A nanobody against the tRNA methyltransferase TrmO

Target, tRNA (N6-threonylcarbamoyladenosine(37)-N6)-methyltransferase TrmO from Methanobacteriaceae, possibly a single domain: MKSNLRDIMDEEIIFRPIGYVQSPYDDVDNMPKSTRQSGDVEAKMIINEEYIESMSSMKAGEEYMVLFYFHKSKGFKQRVPFMGNGPIKGLFSTHAPNRPNPIGVSTIRIKEIDGNVITFTGVDMLDGTPVLDIKDIL

Starting nanobody: QVQLVESGGGLVQAGGSLRLSCVVSGSVSSVYKMGWYRQAPGKQRELVAAIYSDGNTLYVDSVKGRFTISKDNAKKTVYLQMNSLKPEDTADYFCNLKLGPIGDDDVWGQGTQVTVSS

Predicted structure:
Amino acid sequence: MKSNLRDIMDEEIIFRPIGYVQSPYDDVDNMPKSTRQSGDVEAKMIINEEYIESMSSMKAGEEYMVLFYFHKSKGFKQRVPFMGNGPIKGLFSTHAPNRPNPIGVSTIRIKEIDGNVITFTGVDMLDGTPVLDIKDIL
Amino acid sequence: QVQLVESGGGLVQAGGSLRLSCVVSGSVSSVYKMGWYRQAPGKQRELVAAIYSDGNTLYVDSVKGRFTISKDNAKKTVYLQMNSLKPEDTADYFCNLKLGPIGDDDVWGQGTQVTVSS
Repeated sequence: MKSNLRDIMDEEIIFRPIGYVQSPYDDVDNMPKSTRQSGDVEAKMIINEEYIESMSSMKAGEEYMVLFYFHKSKGFKQRVPFMGNGPIKGLFSTHAPNRPNPIGVSTIRIKEIDGNVITFTGVDMLDGTPVLDIKDIL
Repeated sequence: QVQLVESGGGLVQAGGSLRLSCVVSGSVSSVYKMGWYRQAPGKQRELVAAIYSDGNTLYVDSVKGRFTISKDNAKKTVYLQMNSLKPEDTADYFCNLKLGPIGDDDVWGQGTQVTVSS
């Protein structure tokens, strides 16, 4: 019924960051176009100390999926150029950061863990990016 | 009200060293990070090194092992120790201060020139 859908759509879902990224990338224009282009560039994830035990099985050399928030994203368009200059596609067929809920997802490789600080490669996040979640790779 | 003044640039032979200083003047309620950037003629400004309020540091690959960023909170100064300098390091070096992780309220210095001769 219409009221059931409206009730779901009116519900707000609140995420609280578990940490944030310290990255050499200050500007979207300086971001690599792909993880391959970032290569050996390193960044750090500073995880809130209350979650240190959740990090206990993570090891250097392993890959992890990081979900993050495009904190500088503003607005969105439903059709965008694929990868900035390619064919026009619907937004949900792209990884464009300007979206209704600007959630990003990237695979990172852990280089070092020191307390609550994860040094990693595969960086495609701006400095200051809030981290929402971390998951292993299947 | 916040100003950044760089010093320590100059002409140096390849393989030599320089130490850049960036003095923060004025009232600053909080600092997220400070960084050194450089810009060579005809190129875009690029990050060289950053130091965060929590003490963590980052370096671009081209300077790792050669450059060290540090800070002295009592003197309100950030340093860039540049060792094993190469002609490719020739650039204007700029100090930057960012007040928070979100927002665009950066403060920039006027820059100091580093020239590395072969």

The target site includes strand residues Tyr20, Gln22, Lys44 and Gly128, and loop residues Ser23, Pro24, Asp26, His71, Lys72 and Asp127. At the start, the nanobody's Tyr32 and Lys33 (CDR1) and Tyr52 (CDR2) converge on target Asp127. CDR2 also covers Gln22, the framework meets Pro24 and Asp26, and CDR3 reaches His71. Numbering is sequential along each chain and follows no antibody scheme.

Every structure here is modelled, and every effect on binding comes from a computed score, not a measurement. Mutations are always in the nanobody, and each variant is built on and compared with the parent, the best design so far.

Variant 1. Tyrosine 52 to asparagine replaces a ring that packs against target Gln22 and Asp127 and hydrogen-bonds to the latter. The variant ranks far lower, and no reliable complex is predicted. Asparagine can form hydrogen bonds, but it probably lacks the reach and flat surface needed here.

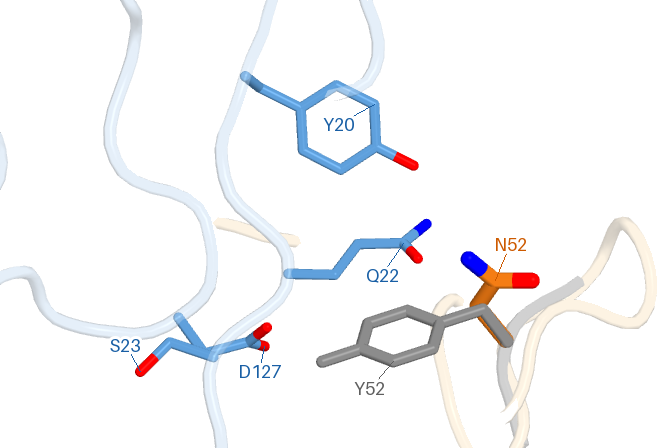
Tyrosine 52 (gray, old) to asparagine (orange, new), overlaid on the parent's pose, with target Tyr20, Gln22, Ser23 and Asp127 in blue. These views use one predicted model apiece and draw its polar contacts as dashes; the discussion ignores those that don't recur across predictions.

Variant 2. Tyrosine 32 to histidine alters a residue that lies against target Tyr20 and hydrogen-bonds to Asp127 and the Gly128 backbone. The mutation is predicted to be very harmful, leaving the binding mode uncertain. The smaller, more polar ring may be unable to span these partners.

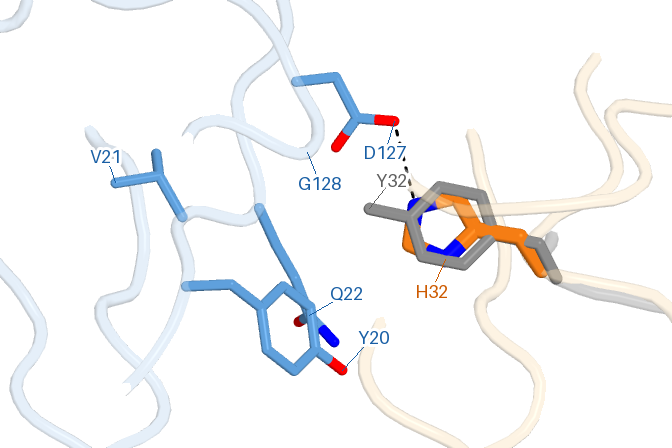
Tyrosine 32 to histidine, with target Tyr20, Val21, Gln22, Asp127 and Gly128.

Variant 3. Tyrosine 52 to histidine is paired with isoleucine 102 to leucine. The tyrosine contacts target Gln22 and Asp127, while the isoleucine rests on His71. The pair is far inferior by the score and yields no dependable pose. Given variant 1, losing the tyrosine is a plausible cause, though leucine's effect cannot be separated.

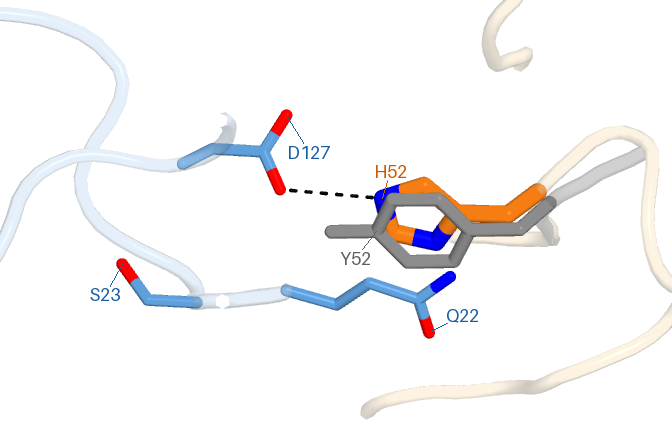
Tyrosine 52 to histidine, with target Gln22, Ser23 and Asp127.

Variant 4. Tyrosine 32 to tryptophan comes with asparagine 56 to histidine. Tyr32 contacts target Tyr20, Asp127 and Gly128; Asn56 hydrogen-bonds to Gln22 and packs on it and Lys44. Predicted affinity is higher, and this becomes the parent. Trp32 gives up the Gly128 hydrogen bond but keeps the one to Asp127, and spreads over Tyr20, Val21, Gln22 and Gly128. His56 still bonds to Gln22 and packs on Lys44 and Val117. In CDR3, Pro101 now meets target Tyr20 and Gly128, and Ile102 meets Tyr20. Larger rings likely bury more surface while preserving polar anchors, but neither mutation can be credited alone.

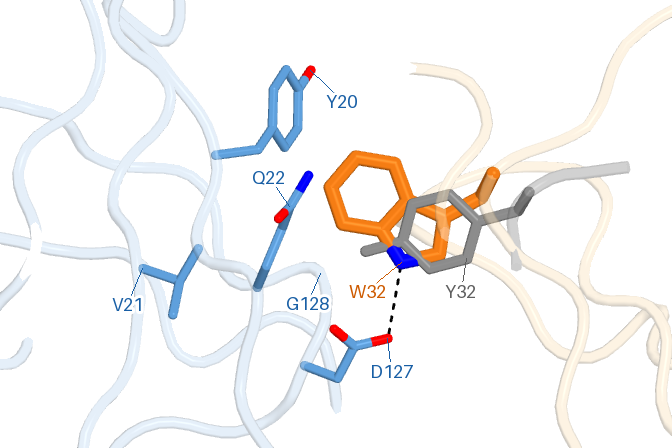
Tyrosine 32 to tryptophan, with target Tyr20, Val21, Gln22, Asp127 and Gly128.

Variant 5. Lysine 98 to glutamine and proline 101 to tryptophan both alter CDR3. The lysine sits near the like-charged target Lys72, and the proline lies on Tyr20 and Gly128. The combination is computed to be strongly unfavorable, with no convincing placement on the target. Tryptophan may crowd the proline's spot, or the lysine's charge may be useful near acidic target residues despite the repulsion.

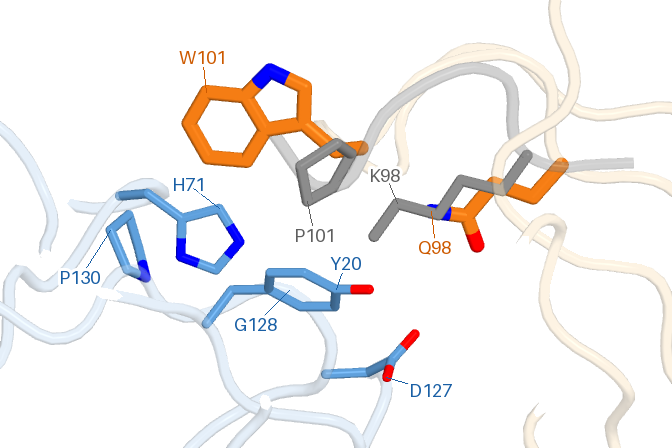
Proline 101 to tryptophan and lysine 98 to glutamine, with target Tyr20, His71, Asp127, Gly128 and Pro130.

Variant 6. Isoleucine 102 to threonine changes a side chain that now touches target Tyr20, His71 and Pro130. This variant is superior by the score and is carried forward. Thr102 lets go of Tyr20 but retains His71 and Pro130, and the nanobody's Lys98 is no longer close to target Lys72. Threonine keeps the branched shape while being smaller and more polar, which may let the loop settle with less charge repulsion.

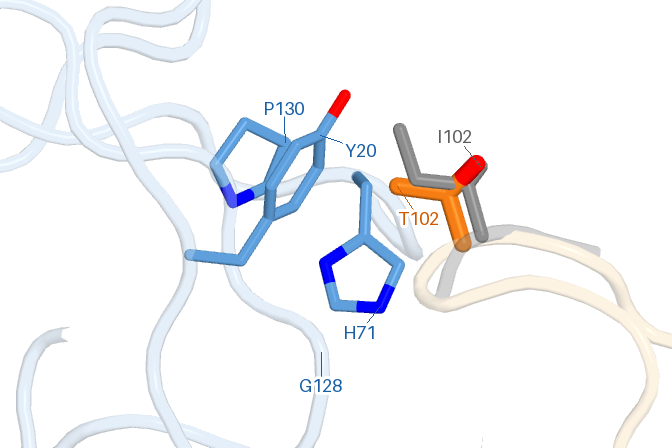
Isoleucine 102 to threonine, with target Tyr20, His71, Gly128 and Pro130.

Variant 7. Tryptophan 32 to valine is combined with tyrosine 52 to histidine. The tryptophan covers target Tyr20 through Gln22, the tyrosine now hydrogen-bonds to the Ser23 backbone, and both bond to Asp127. The variant ranks far lower, and its pose cannot be trusted. Shrinking both residues probably strips away the packing and hydrogen bonding around Asp127.

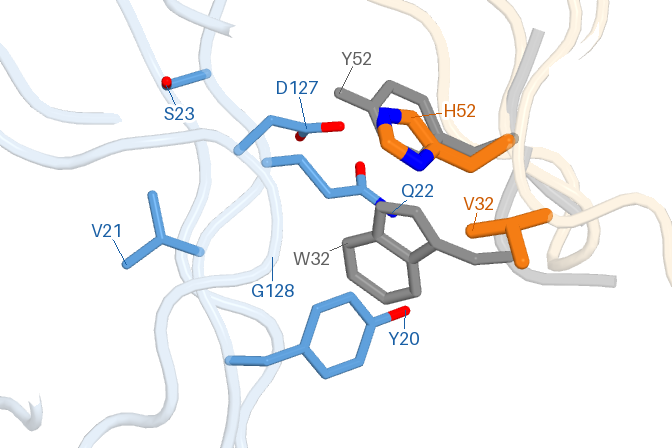
Tryptophan 32 to valine and tyrosine 52 to histidine, with target Tyr20, Val21, Gln22, Ser23, Asp127 and Gly128.

Variant 8. Threonine 57 to leucine accompanies glycine 103 to serine. The threonine has no lasting target contact, and the glycine only grazes target Lys72. Together they are predicted to be helpful, and both enter the parent. Leu57 also stays off the target, whereas Ser103 hydrogen-bonds to Lys72 through its own backbone. Serine is less flexible than glycine and may steady the loop, though an indirect contribution from leucine remains possible.

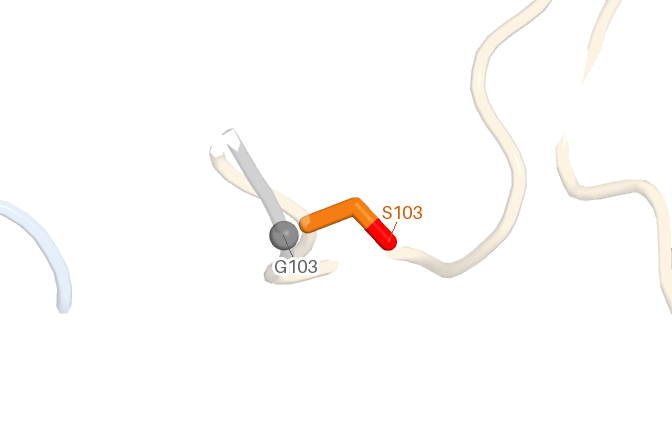
Glycine 103 to serine, with no target residue near enough to draw.

Variant 9. Aspartate 106 to serine removes a CDR3 charge that has no persistent partner on the target. The mutation is predicted to be harmless, with about the same rank, and the parent keeps its aspartate. Serine finds no steady partner either, which likely explains the indifference.

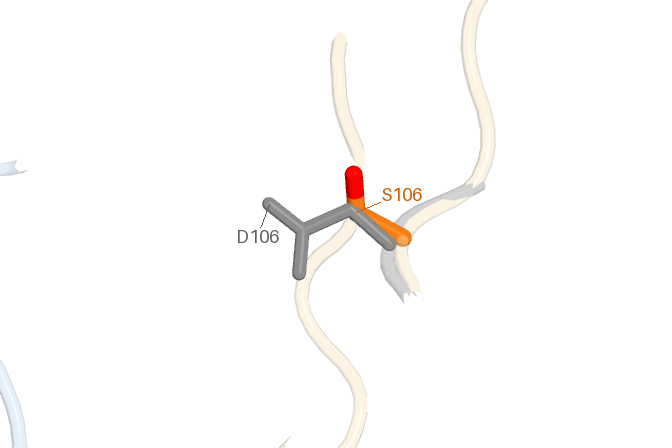
Aspartate 106 to serine, with no target residue near enough to draw.

Variant 10. Leucine 58 to alanine is made with proline 101 to isoleucine. The leucine packs against target Ser23 and Pro24, and the proline against Tyr20 and Gly128. Predicted affinity is much lower, and no well-defined complex emerges. Alanine probably leaves a gap, while isoleucine removes proline's restraint on the backbone; either could be responsible.

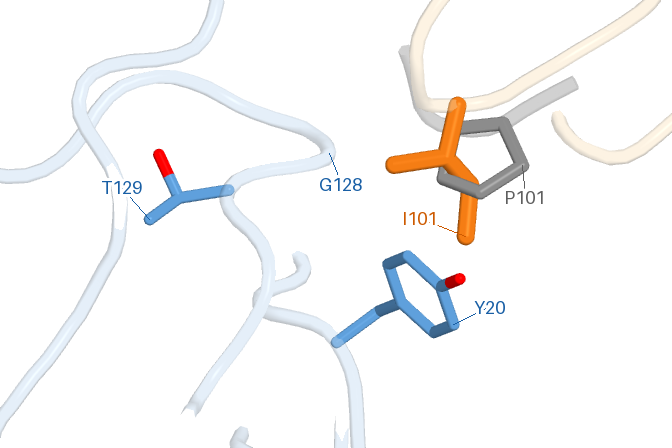
Proline 101 to isoleucine, overlaid on the parent's pose, with target Tyr20, Gly128 and Thr129.

Variant 11. Aspartate 54 to serine and aspartate 104 to histidine each remove a negative charge. Asp54 hydrogen-bonds to target Gln22, and Asp104 forms a salt bridge with Lys72. By the score, the variant is far inferior. Ser54 preserves the Gln22 bond, but His104 merely packs against Lys72. The lost charge pair is the likelier cause, although it is not tested alone.

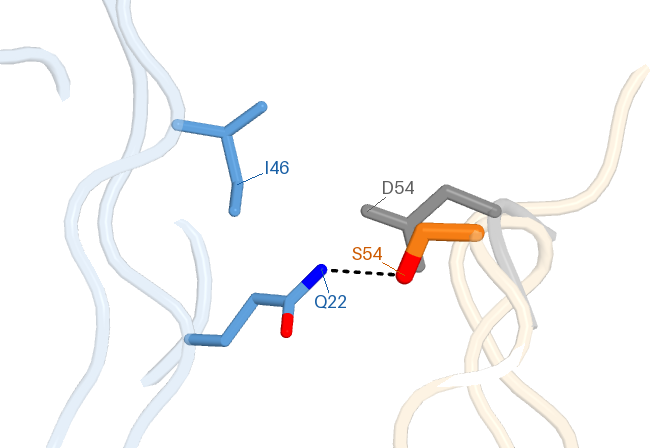
Aspartate 54 to serine, with target Gln22 and Ile46.

Variant 12. Histidine 56 to asparagine is joined by proline 101 to glutamine. The histidine bonds to target Gln22 and touches Lys44 and Val117; the proline sits on Tyr20 and Gly128. The pair is computed to be highly unfavorable. Asn56 keeps only Lys44, while Gln101 holds the proline's contacts and adds a hydrogen bond to the Gly128 backbone. The nanobody's Lys98 loses the salt bridge and backbone hydrogen bond it makes with target Asp127 in the parent, and again approaches Lys72. Trp32 slips off target Val21, and Lys64 gains a salt bridge with target Glu42. The new bonds apparently cannot repay the disturbance at the center of the site.

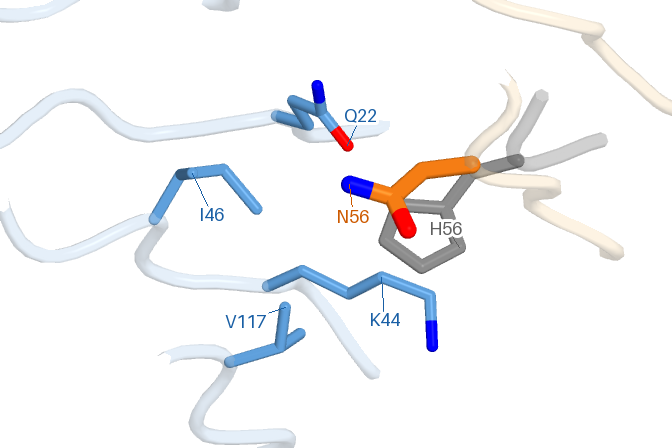
Histidine 56 to asparagine, with target Gln22, Lys44, Ile46 and Val117.

Variant 13. Tryptophan 32 to arginine is tried with threonine 102 to histidine. The tryptophan spans target Tyr20 through Gln22, Asp127 and Gly128, and the threonine touches His71 and Pro130. This variant ranks far below the parent. Arg32 forms a salt bridge with Asp127 but loses the ring's packing, and His102 makes no stable contact. His56 shifts from target Gln22 and Lys44 toward Ile46, Lys98 loses its bond to the Asp127 backbone, and Lys64 pairs with target Glu42. Added charge pairs seem a poor substitute for a close fit.

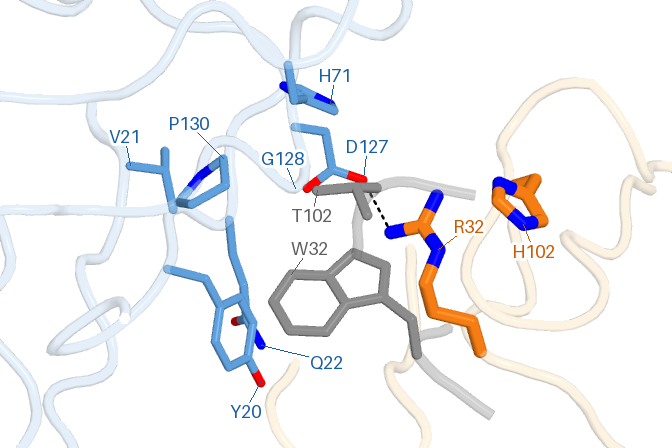
Tryptophan 32 to arginine and threonine 102 to histidine, with target Tyr20, Val21, Gln22, His71, Asp127, Gly128 and Pro130.

Variant 14. Tyrosine 52 to serine comes with threonine 102 to methionine. The tyrosine engages target Gln22, Ser23 and Asp127, and the threonine His71 and Pro130. The combination is predicted to be very harmful, and docking is uncertain. Serine's hydroxyl probably falls short of the tyrosine's partners, and the longer methionine may add to the problem.

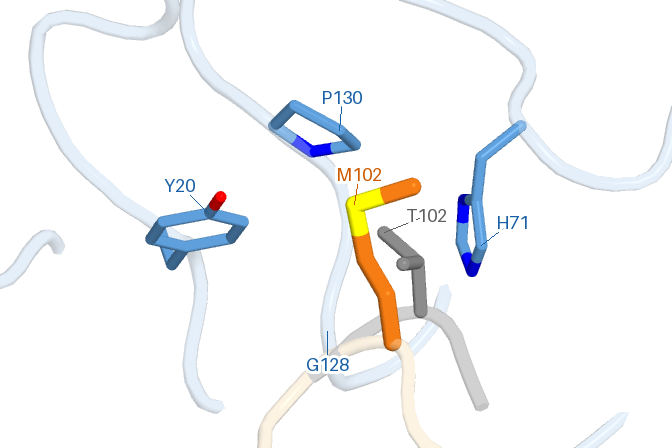
Threonine 102 to methionine, with target Tyr20, His71, Gly128 and Pro130.

Variant 15. Tyrosine 52 to arginine puts a positive charge in place of the ring that packs on target Gln22 and bonds to Asp127 and the Ser23 backbone. Predicted affinity is far lower, with no credible pose. Although arginine could in principle pair with Asp127, this position seems to need tyrosine's rigid shape and precisely placed hydroxyl.

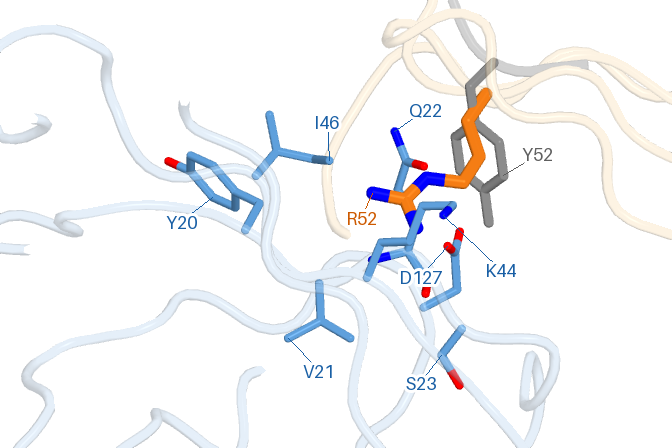
Tyrosine 52 to arginine, overlaid on the parent's pose, with target Tyr20, Val21, Gln22, Ser23, Lys44, Ile46 and Asp127.

The best design is variant 8, which carries Trp32, His56, Leu57, Thr102 and Ser103. It ranks far above the start, and its interface is predicted with confidence.

Final nanobody: QVQLVESGGGLVQAGGSLRLSCVVSGSVSSVWKMGWYRQAPGKQRELVAAIYSDGHLLYVDSVKGRFTISKDNAKKTVYLQMNSLKPEDTADYFCNLKLGPTSDDDVWGQGTQVTVSS

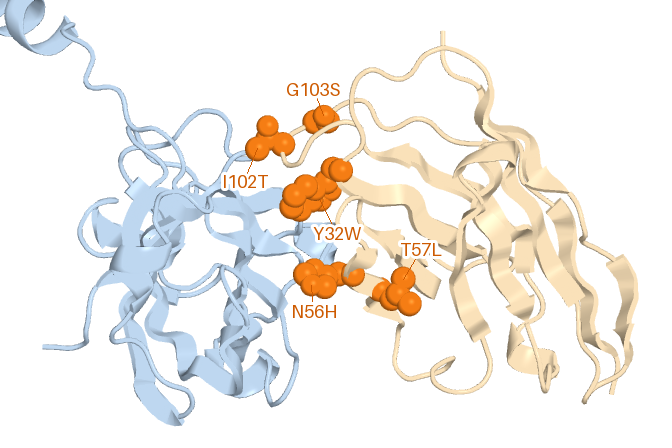
The whole final complex, with the target pale blue, the nanobody pale orange and the side chains that differ from the start as orange spheres.

The predictions favor a binder that surrounds target Asp127 with aromatic hydrogen-bond donors and positive charge. Position 32 suits a large ring, with tryptophan in the best design, and position 52 suits tyrosine, as every variant replacing it ranks far lower. Lys33 and Lys98 supply salt bridges to Asp127, while Lys33 and Tyr37 hold target Asp26, though these last two nanobody residues are untested.

Around this center, the favored design has polar Asp54 and His56 at target Gln22, nonpolar Leu58 on Ser23 and Pro24, and compact Pro101 on Tyr20 and Gly128. Small, polar Thr102 fits against His71 and Pro130, and the Ser103 backbone and acidic Asp104 meet Lys72. Much of this evidence comes from paired mutations, so individual preferences are less certain. The predictions argue against shrinking the central rings or trading them for arginine and, more tentatively, against replacing Pro101, enlarging residue 102 or removing the negative charge facing target Lys72.